The surface that this nanobody covers on mL53, a protein of the large ribosomal subunit from Hyloidea, brings together a protruding loop, one face of a helix and the exposed edge of a β-strand. Hydrophobic side chains are interspersed there with charged and polar ones. All structures and effects on binding described here come from computational prediction, with no laboratory measurement behind them.

The target has the sequence: MAAAKGMNVVLKSVRSISVRLCPLRPNVQSTREFLEVINIKKIRTTNTNCKIDVDVRHDNSEPVVDILFGDGERLVIKSENVTCKEMLAKLSAVCSTKDQQAKEKK

The starting nanobody has the sequence: QVQLVESGGGLVQAGGSLRLSCVVSGSTISTNTMGWYRQAPGKQRELVAAIFSGGIPGYVDSVKGRFTISKDNAKKTVYLQMNSLKPEDTADYFCNLIRYGRGIRNVWGQGTQVTVSS

Predicted complex (target, then binder):
């Protein structure tokens, strides 16, 4: 099952995405898949100013995805037991809401 | 039969640069996580940098801004560009391939020695 299918995430409202993980820890697969998906060209070109930073650890800490939006709000996902599909769905939902709110402002 | 062969180590003065290479045979590297680890005498092996599927790099704090991990999928080679070297960077450097699937499988190279003199 390819992780890239069905992706229509638009990063217009996202300022940065920070990912922290221990590559040798179990249960980081969904976090790695999330990283791969948000870095494909189709998605990256929706916001070329979005910074993606990856902090690798060796201290067996749990993986974390930390998304900072342009309006200053944050979405923090403790991603150990969250699928890549769930993370993308949540990100897409929040982005859609913020994109709609931006259109409604005068 | 996945094999990893590191090269590029040597003796360098503090402030200098070295470029390590890791050639992988018996596997692709495009869908795997590759990493560089190091081990100083009497110390545990520690992570330095990793490069994930899609070419996304990650670093530990102590090397950010000085080291750059990169790869060439066609040549099945992973690189570690080390700039502004310090004596504390002295260690045996190991390339690692992490294969995900049915459990986590690690493949390690034989290592290449980096010595940074003060």
């Amino acid at each position: 099952m390819a992780a890239a299918k069905g992706m229509n995430v638009v990063l217009k409202s996202v300022r940065s995405i920070s990912v922290r993980l221990c590559p040798l820890r179990p249960n980081v697969q969904s976090t790695r898949e999330f990283l791969e998906v948000i870095n494909i060209k189709k998605i990256r070109t929706t916001n070329t100013n979005c910074k993606i930073d990856v902090d690798v650890r060796h201290d067996n800490s749990e993986p974390v995805v930390d998304i900072l939006f342009g309006d200053g709000e944050r979405l923090v996902i403790k991603s150990e037991n969250v699928t890549c599909k769930e993370m993308l769905a949540k990100l897409s939902a929040v982005c859609s809401t913020k994109d709609q709110q931006a259109k409604e402002k005068k | 039969q996945v094999q990893l062969v590191e090269s590029g180590g040597g003796l360098v003065q503090a402030g200098g640069s070295l470029r390590l290479s890791c050639v992988v045979s018996g596997s692709t590297i495009s869908t795997n996580t590759m990493g560089w680890y190091r081990q100083a005498p009497g110390k545990q092996r520690e992570l330095v940098a990793a490069i994930f599927s899609g070419g996304i790099p990650g670093y530990v704090d102590s090397v950010k801004g000085r080291f750059t991990i990169s790869k060439d999928n066609a040549k099945k080679t992973v690189y570690l560009q080390m700039n502004s070297l310090k004596p504390e960077d002295t260690a045996d450097y190991f390339c690692n391939l992490i294969r995900y699937g049915r459990g986590i499988r690690n493949v390690w190279g034989q290592g290449t020695q980096v010595t940074v003199s003060s």

Residues are numbered sequentially along each chain rather than by an antibody convention. The binder's CDR3 lies over the target loop around P23 and L24, while its CDR2 spans the helix from R32 to N39 and the strand from D53 to V56. Framework residues, including L47 and V60, also meet the target. Each variant is built from and compared with the reference, the best design so far, which is initially the starting nanobody.

The binder is first changed by F52Q+Y100Q, and what follows for predicted binding is severe impairment. In the reference, F52 sits among the target's L21, P23, R32, V54 and V56, while Y100 hydrogen-bonds to the backbone of P23 and rests against R32. The variant cannot be placed on the target with confidence. Glutamine probably replaces neither ring's broad packing surface, although the two effects cannot be separated.

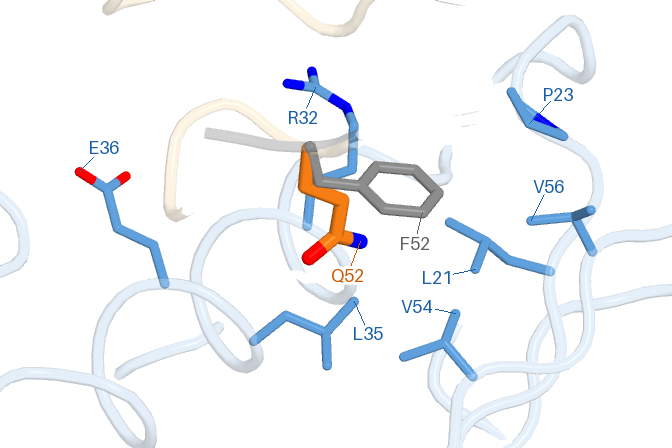
F52Q is overlaid on the reference pose near target L21, P23, R32, V54 and V56, with the old side chain gray, the new one orange and target residues blue. In every panel, a dashed line is a polar contact in that particular model; the text goes by what most predictions agree on, which may be fewer bonds.

Applied to this binder, I56P+Y100F is predicted to be highly detrimental, and leaves no reliable pose. The binder's I56 normally leans on L35 and N39 of the target helix, and proline there could distort CDR2. Phenylalanine keeps the ring at position 100 but lacks the hydroxyl that presumably bonds to the target's P23. Either change could account for the loss.

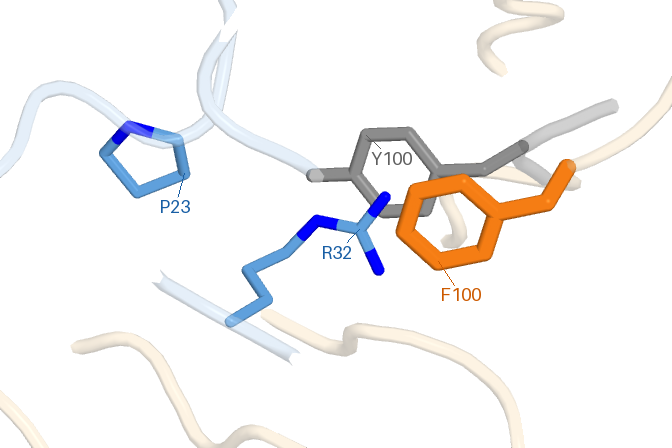
Y100F is overlaid on the reference pose beside target P23 and R32.

Carrying A50L+Y100G, the binder forms a modelled interaction far weaker than that of the reference. A50 only grazes the target's P23 and V56, yet there may be no room for leucine, while glycine removes the Y100 side chain altogether. With the binding position now uncertain, both explanations remain tentative.

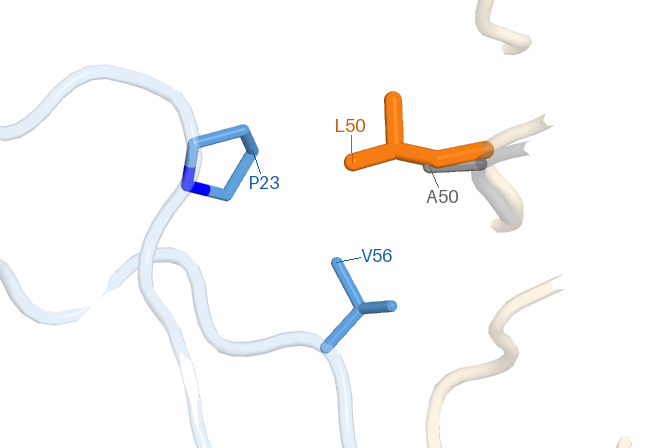
A50L is shown with target P23 and V56.

Y59F leaves predicted affinity essentially unchanged. The binder's Y59 pairs backbone to backbone with the target's V56, and F59 keeps this hydrogen bonding and extends it to V54. Main-chain pairing needs no tyrosine hydroxyl, which plausibly explains the tolerance. The reference is retained.

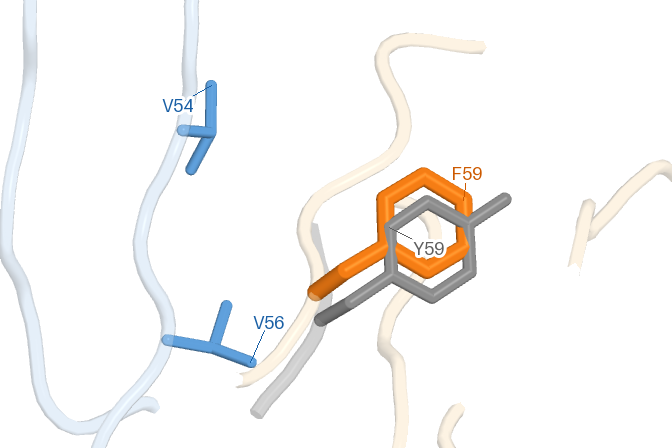
Y59F is shown alongside target V54 and V56.

With G58F+Y59W, the computed result is a major impairment of binding, and no dependable pose emerges. The binder's G58 lies in slight contact with target V54 and V56, next to the backbone pairing at position 59. A ring in place of glycine could hold the two strands apart, though the bulkier tryptophan may also contribute.

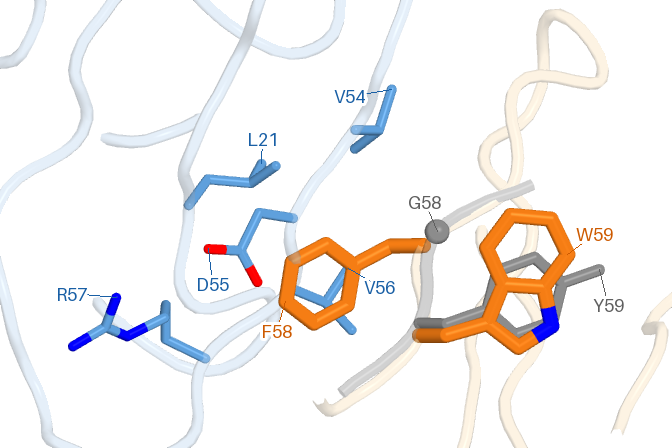
G58F+Y59W is overlaid on the reference pose along target V54, D55, V56 and R57.

F52M+I98W is likewise predicted to be very harmful. Methionine preserves hydrophobicity at position 52 but not the flat ring that fits between the target's loop, helix and strand. Tryptophan may be too large where CDR3's I98 meets target P23 and L24. The model finds no convincing arrangement from which to judge either mutation.

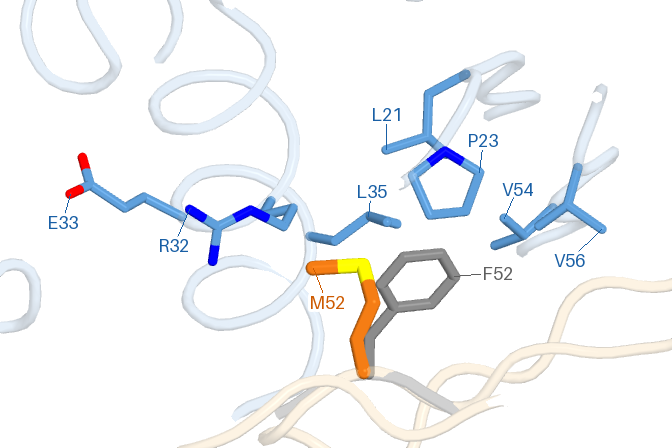
F52M is overlaid on the reference pose among target L21, P23, R32, V54 and V56.

Carrying T28D+S53A, the binder is expected to hold the target more strongly than the reference does. Position 28, in CDR1, has no persistent target contact before or after, and position 53, in CDR2, merely brushes the target's E36 as either serine or alanine. The contacts do not explain the gain. Both mutations enter the new reference.

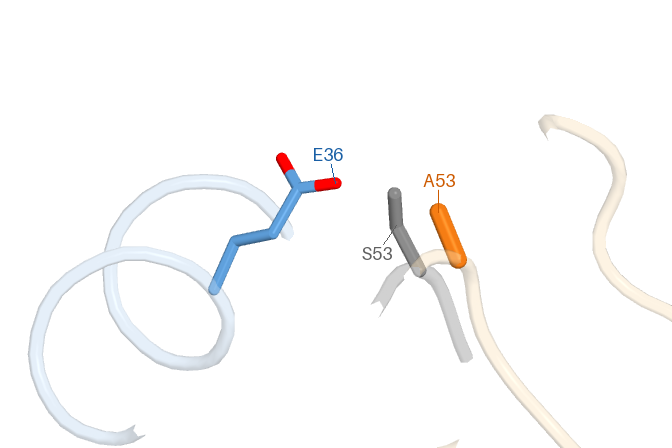
S53A is shown next to target E36.

N106Q raises predicted affinity. In CDR3, N106 scarcely reaches the target's L24, whereas glutamine, one methylene longer, settles against it. Elsewhere, the backbone of the binder's G54 gains a hydrogen bond to target N39, and framework Y37 loses contact with target H58. Better coverage of the leucine is a likely reason for the benefit, and the mutation is carried forward.

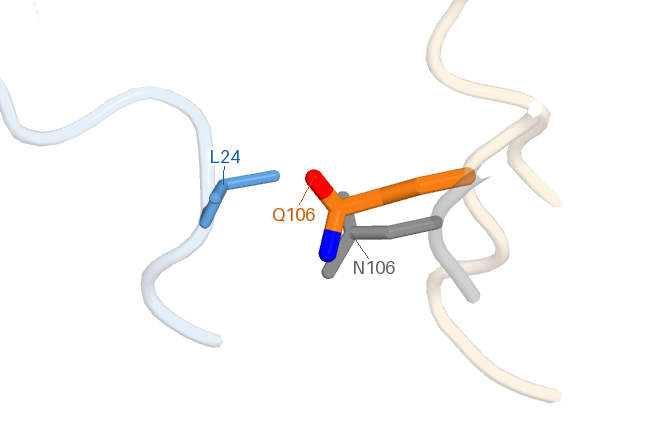
N106Q is shown with target L24.

The binder is next changed by I56V+Y59R, and the predicted consequence is enhanced binding. Valine maintains the contacts with target L35 and N39. R59 keeps the backbone pairing with target V54 and V56 that Y59 makes in the reference, and adds a salt bridge to D53 and a further hydrogen bond to the V54 backbone. The binder's F52 loses contact with V54, while its D61 is no longer close to the like-charged target D55. Arginine appears well matched to this acidic strand, although its contribution is not isolated. This variant becomes the reference.

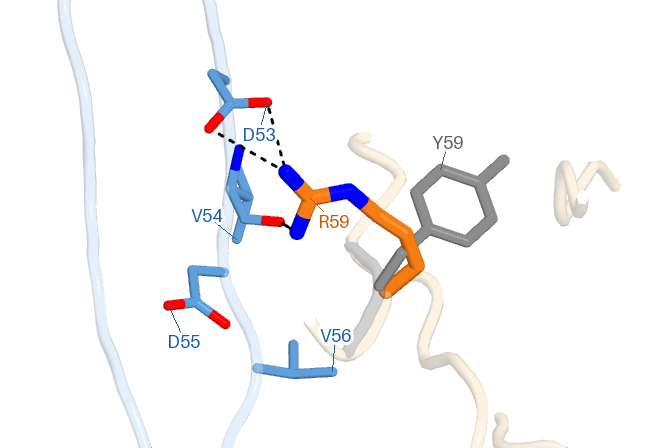
Y59R is shown beside the target strand from D53 to V56.

Applied to the new reference, I98V+Y100E is predicted to be strongly detrimental. Valine shortens the side chain that meets target L24, and glutamate replaces the tyrosine that engages P23 and R32. Glutamate might in principle pair with that arginine, but the variant has no trustworthy pose, suggesting that opposite charge alone cannot offset what these mutations remove.

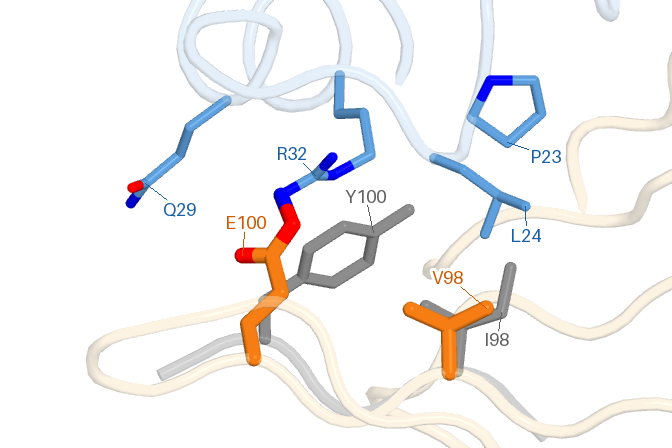
I98V+Y100E is shown with target P23, L24, Q29 and R32.

Carrying R59Y+I104P, the binder forms a weaker computed interaction than the reference. Proline in CDR3 still contacts target L24, as isoleucine does. Tyrosine preserves the strand pairing but gives up the salt bridge to target D53 and the additional bond to V54. The binder's D61 again approaches target D55, and its L47 loses contact with R57. This supports a role for arginine at position 59, though proline may carry its own cost.

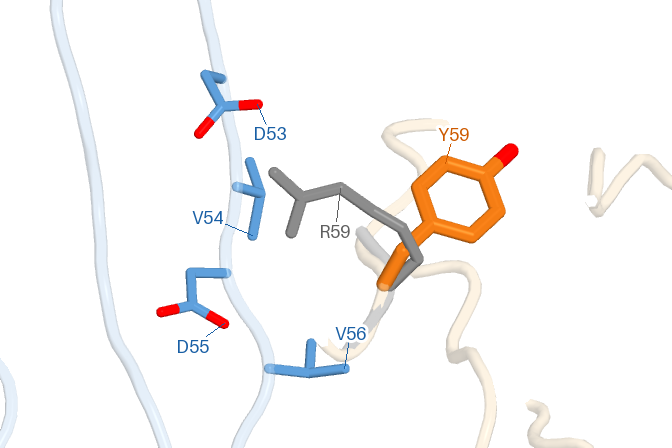
R59Y is shown beside target D53, V54, D55 and V56.

G58L+Y100W sharply lowers predicted affinity, and the pose becomes uncertain. Leucine introduces bulk where the binder's glycine approaches target V54 and V56. Tryptophan is aromatic, but its size and hydrogen-bonding geometry differ from those of the tyrosine lying between target P23 and R32. A poor fit at either site is plausible.

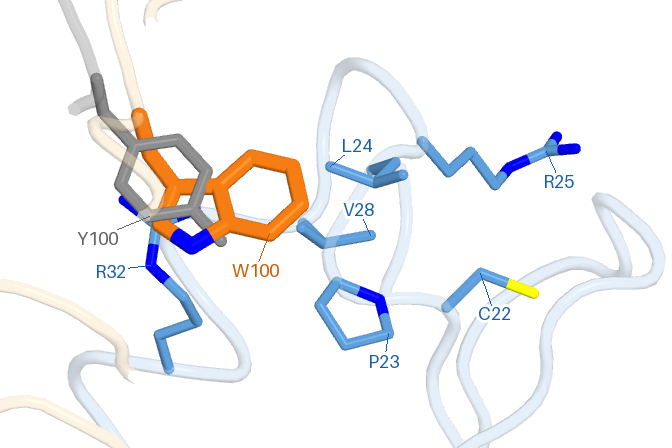
Y100W is overlaid on the reference pose near target P23, L24, R25 and R32.

When the binder is changed by G54L+V56A, modelled binding suffers heavily. G54 lightly contacts target E36 and N39, whereas leucine presses against E36. Alanine at position 56 retains target L35 but no longer reaches N39. R59 also loses its extra bond to the target's V54 backbone, and the binder's D61 comes near target D55. Redistributing bulk along the helix seems to unsettle CDR2 more widely.

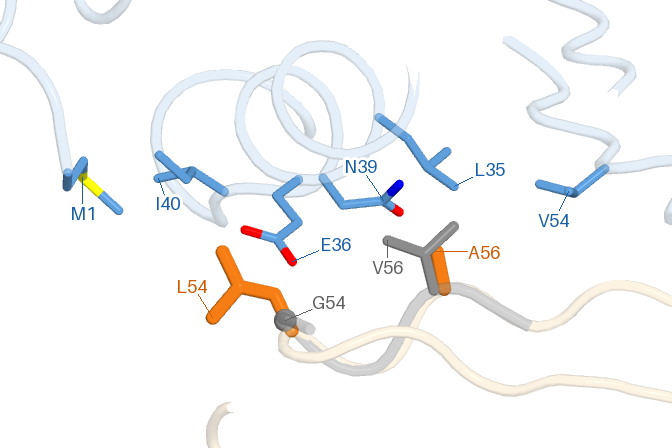
G54L+V56A is shown against target L35, E36 and N39.

On its own, T33N is predicted to be very unfavorable for binding. This CDR1 threonine skims target P23 and R32, while asparagine keeps only the slight contact with R32 and the binder's Y100 gains packing against P23. Such small differences do not explain so large a loss. The branched threonine may help to position neighboring side chains.

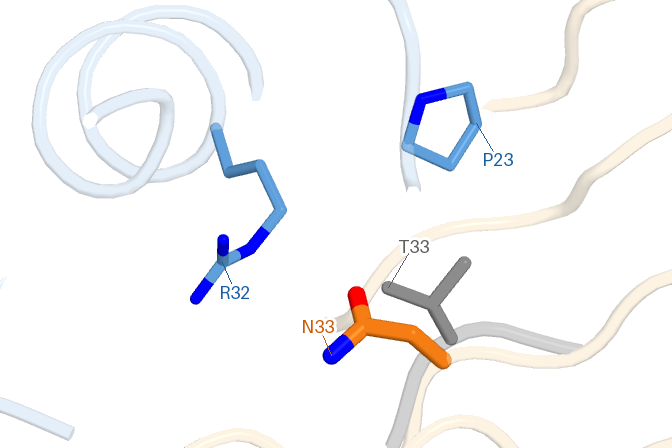
T33N is shown near target P23 and R32.

Carrying A53N+G58W, the binder is expected to interact far more weakly than the reference, and its placement is unresolved. A53 has only marginal contact with target E36, so the more evident difficulty is fitting tryptophan where G58 lies against the target strand. This agrees with the other variants at position 58, although each includes a second mutation.

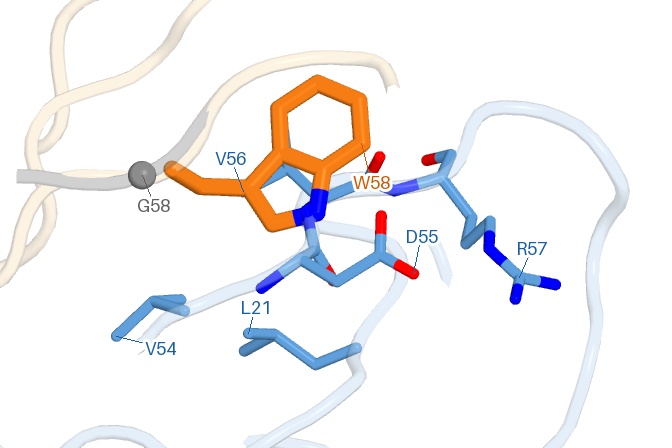
G58W is overlaid on the reference pose near target L21, V54 and V56.

A53K+P57T keeps predicted affinity about where it is. Lysine makes fuller contact with target E36 than alanine does, but no salt bridge appears, and threonine grazes target V54 just as proline does. Position 53 can apparently accommodate a long side chain, with no net benefit in this pairing. The reference stands.

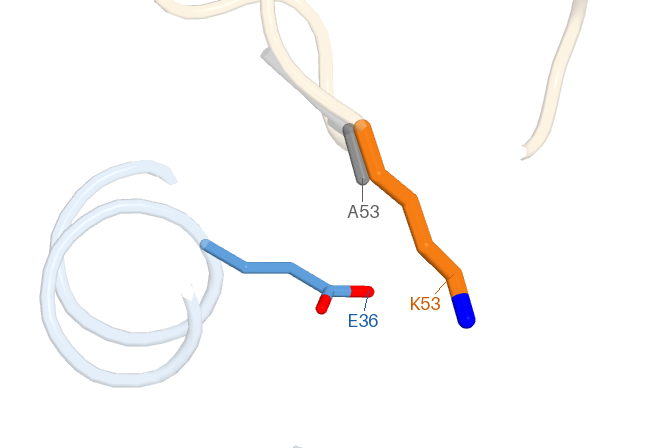
A53K is shown beside target E36.

The best design overall is therefore the variant obtained with I56V+Y59R, which also carries T28D+S53A+N106Q. Its interface is confidently modelled, and it is predicted to bind far better than the starting nanobody.

Its sequence is: QVQLVESGGGLVQAGGSLRLSCVVSGSDISTNTMGWYRQAPGKQRELVAAIFAGGVPGRVDSVKGRFTISKDNAKKTVYLQMNSLKPEDTADYFCNLIRYGRGIRQVWGQGTQVTVSS

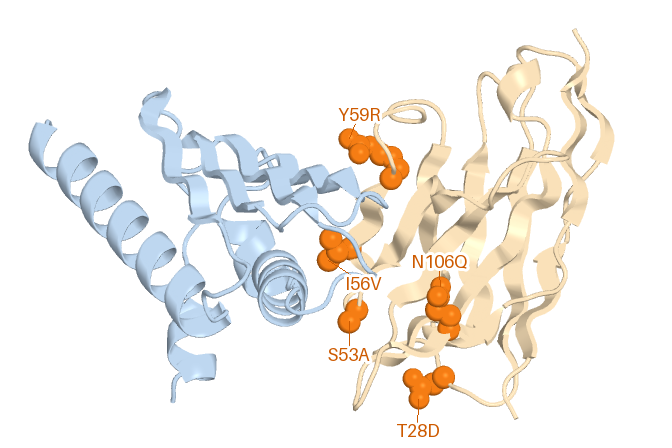
The final complex is shown with the target pale blue, the binder pale orange and the side chains that differ from the start as orange spheres.

On this target, the predictions favor a binder that pairs its backbone with the exposed strand at V54 and V56 and presents positive charge to D53, as R59 and framework K64 do in the final design. They favor phenylalanine at binder position 52, among target L21, P23, R32, L35 and V56, and tyrosine at position 100, bonding to the P23 backbone and resting on R32. The target's L24 is well covered by I98, I104 and the longer amide of Q106. Valine or isoleucine at binder position 56 suits the helix at L35 and N39, while the hydrophobic framework residues L47 and V60 cover the target's V56.

The predictions argue against replacing the binder's F52 or Y100 and against adding bulk at A50, G54 or G58, though all of this evidence comes from paired mutations. They directly disfavor asparagine in place of T33, a reminder that a residue with little target contact may still be important to keep.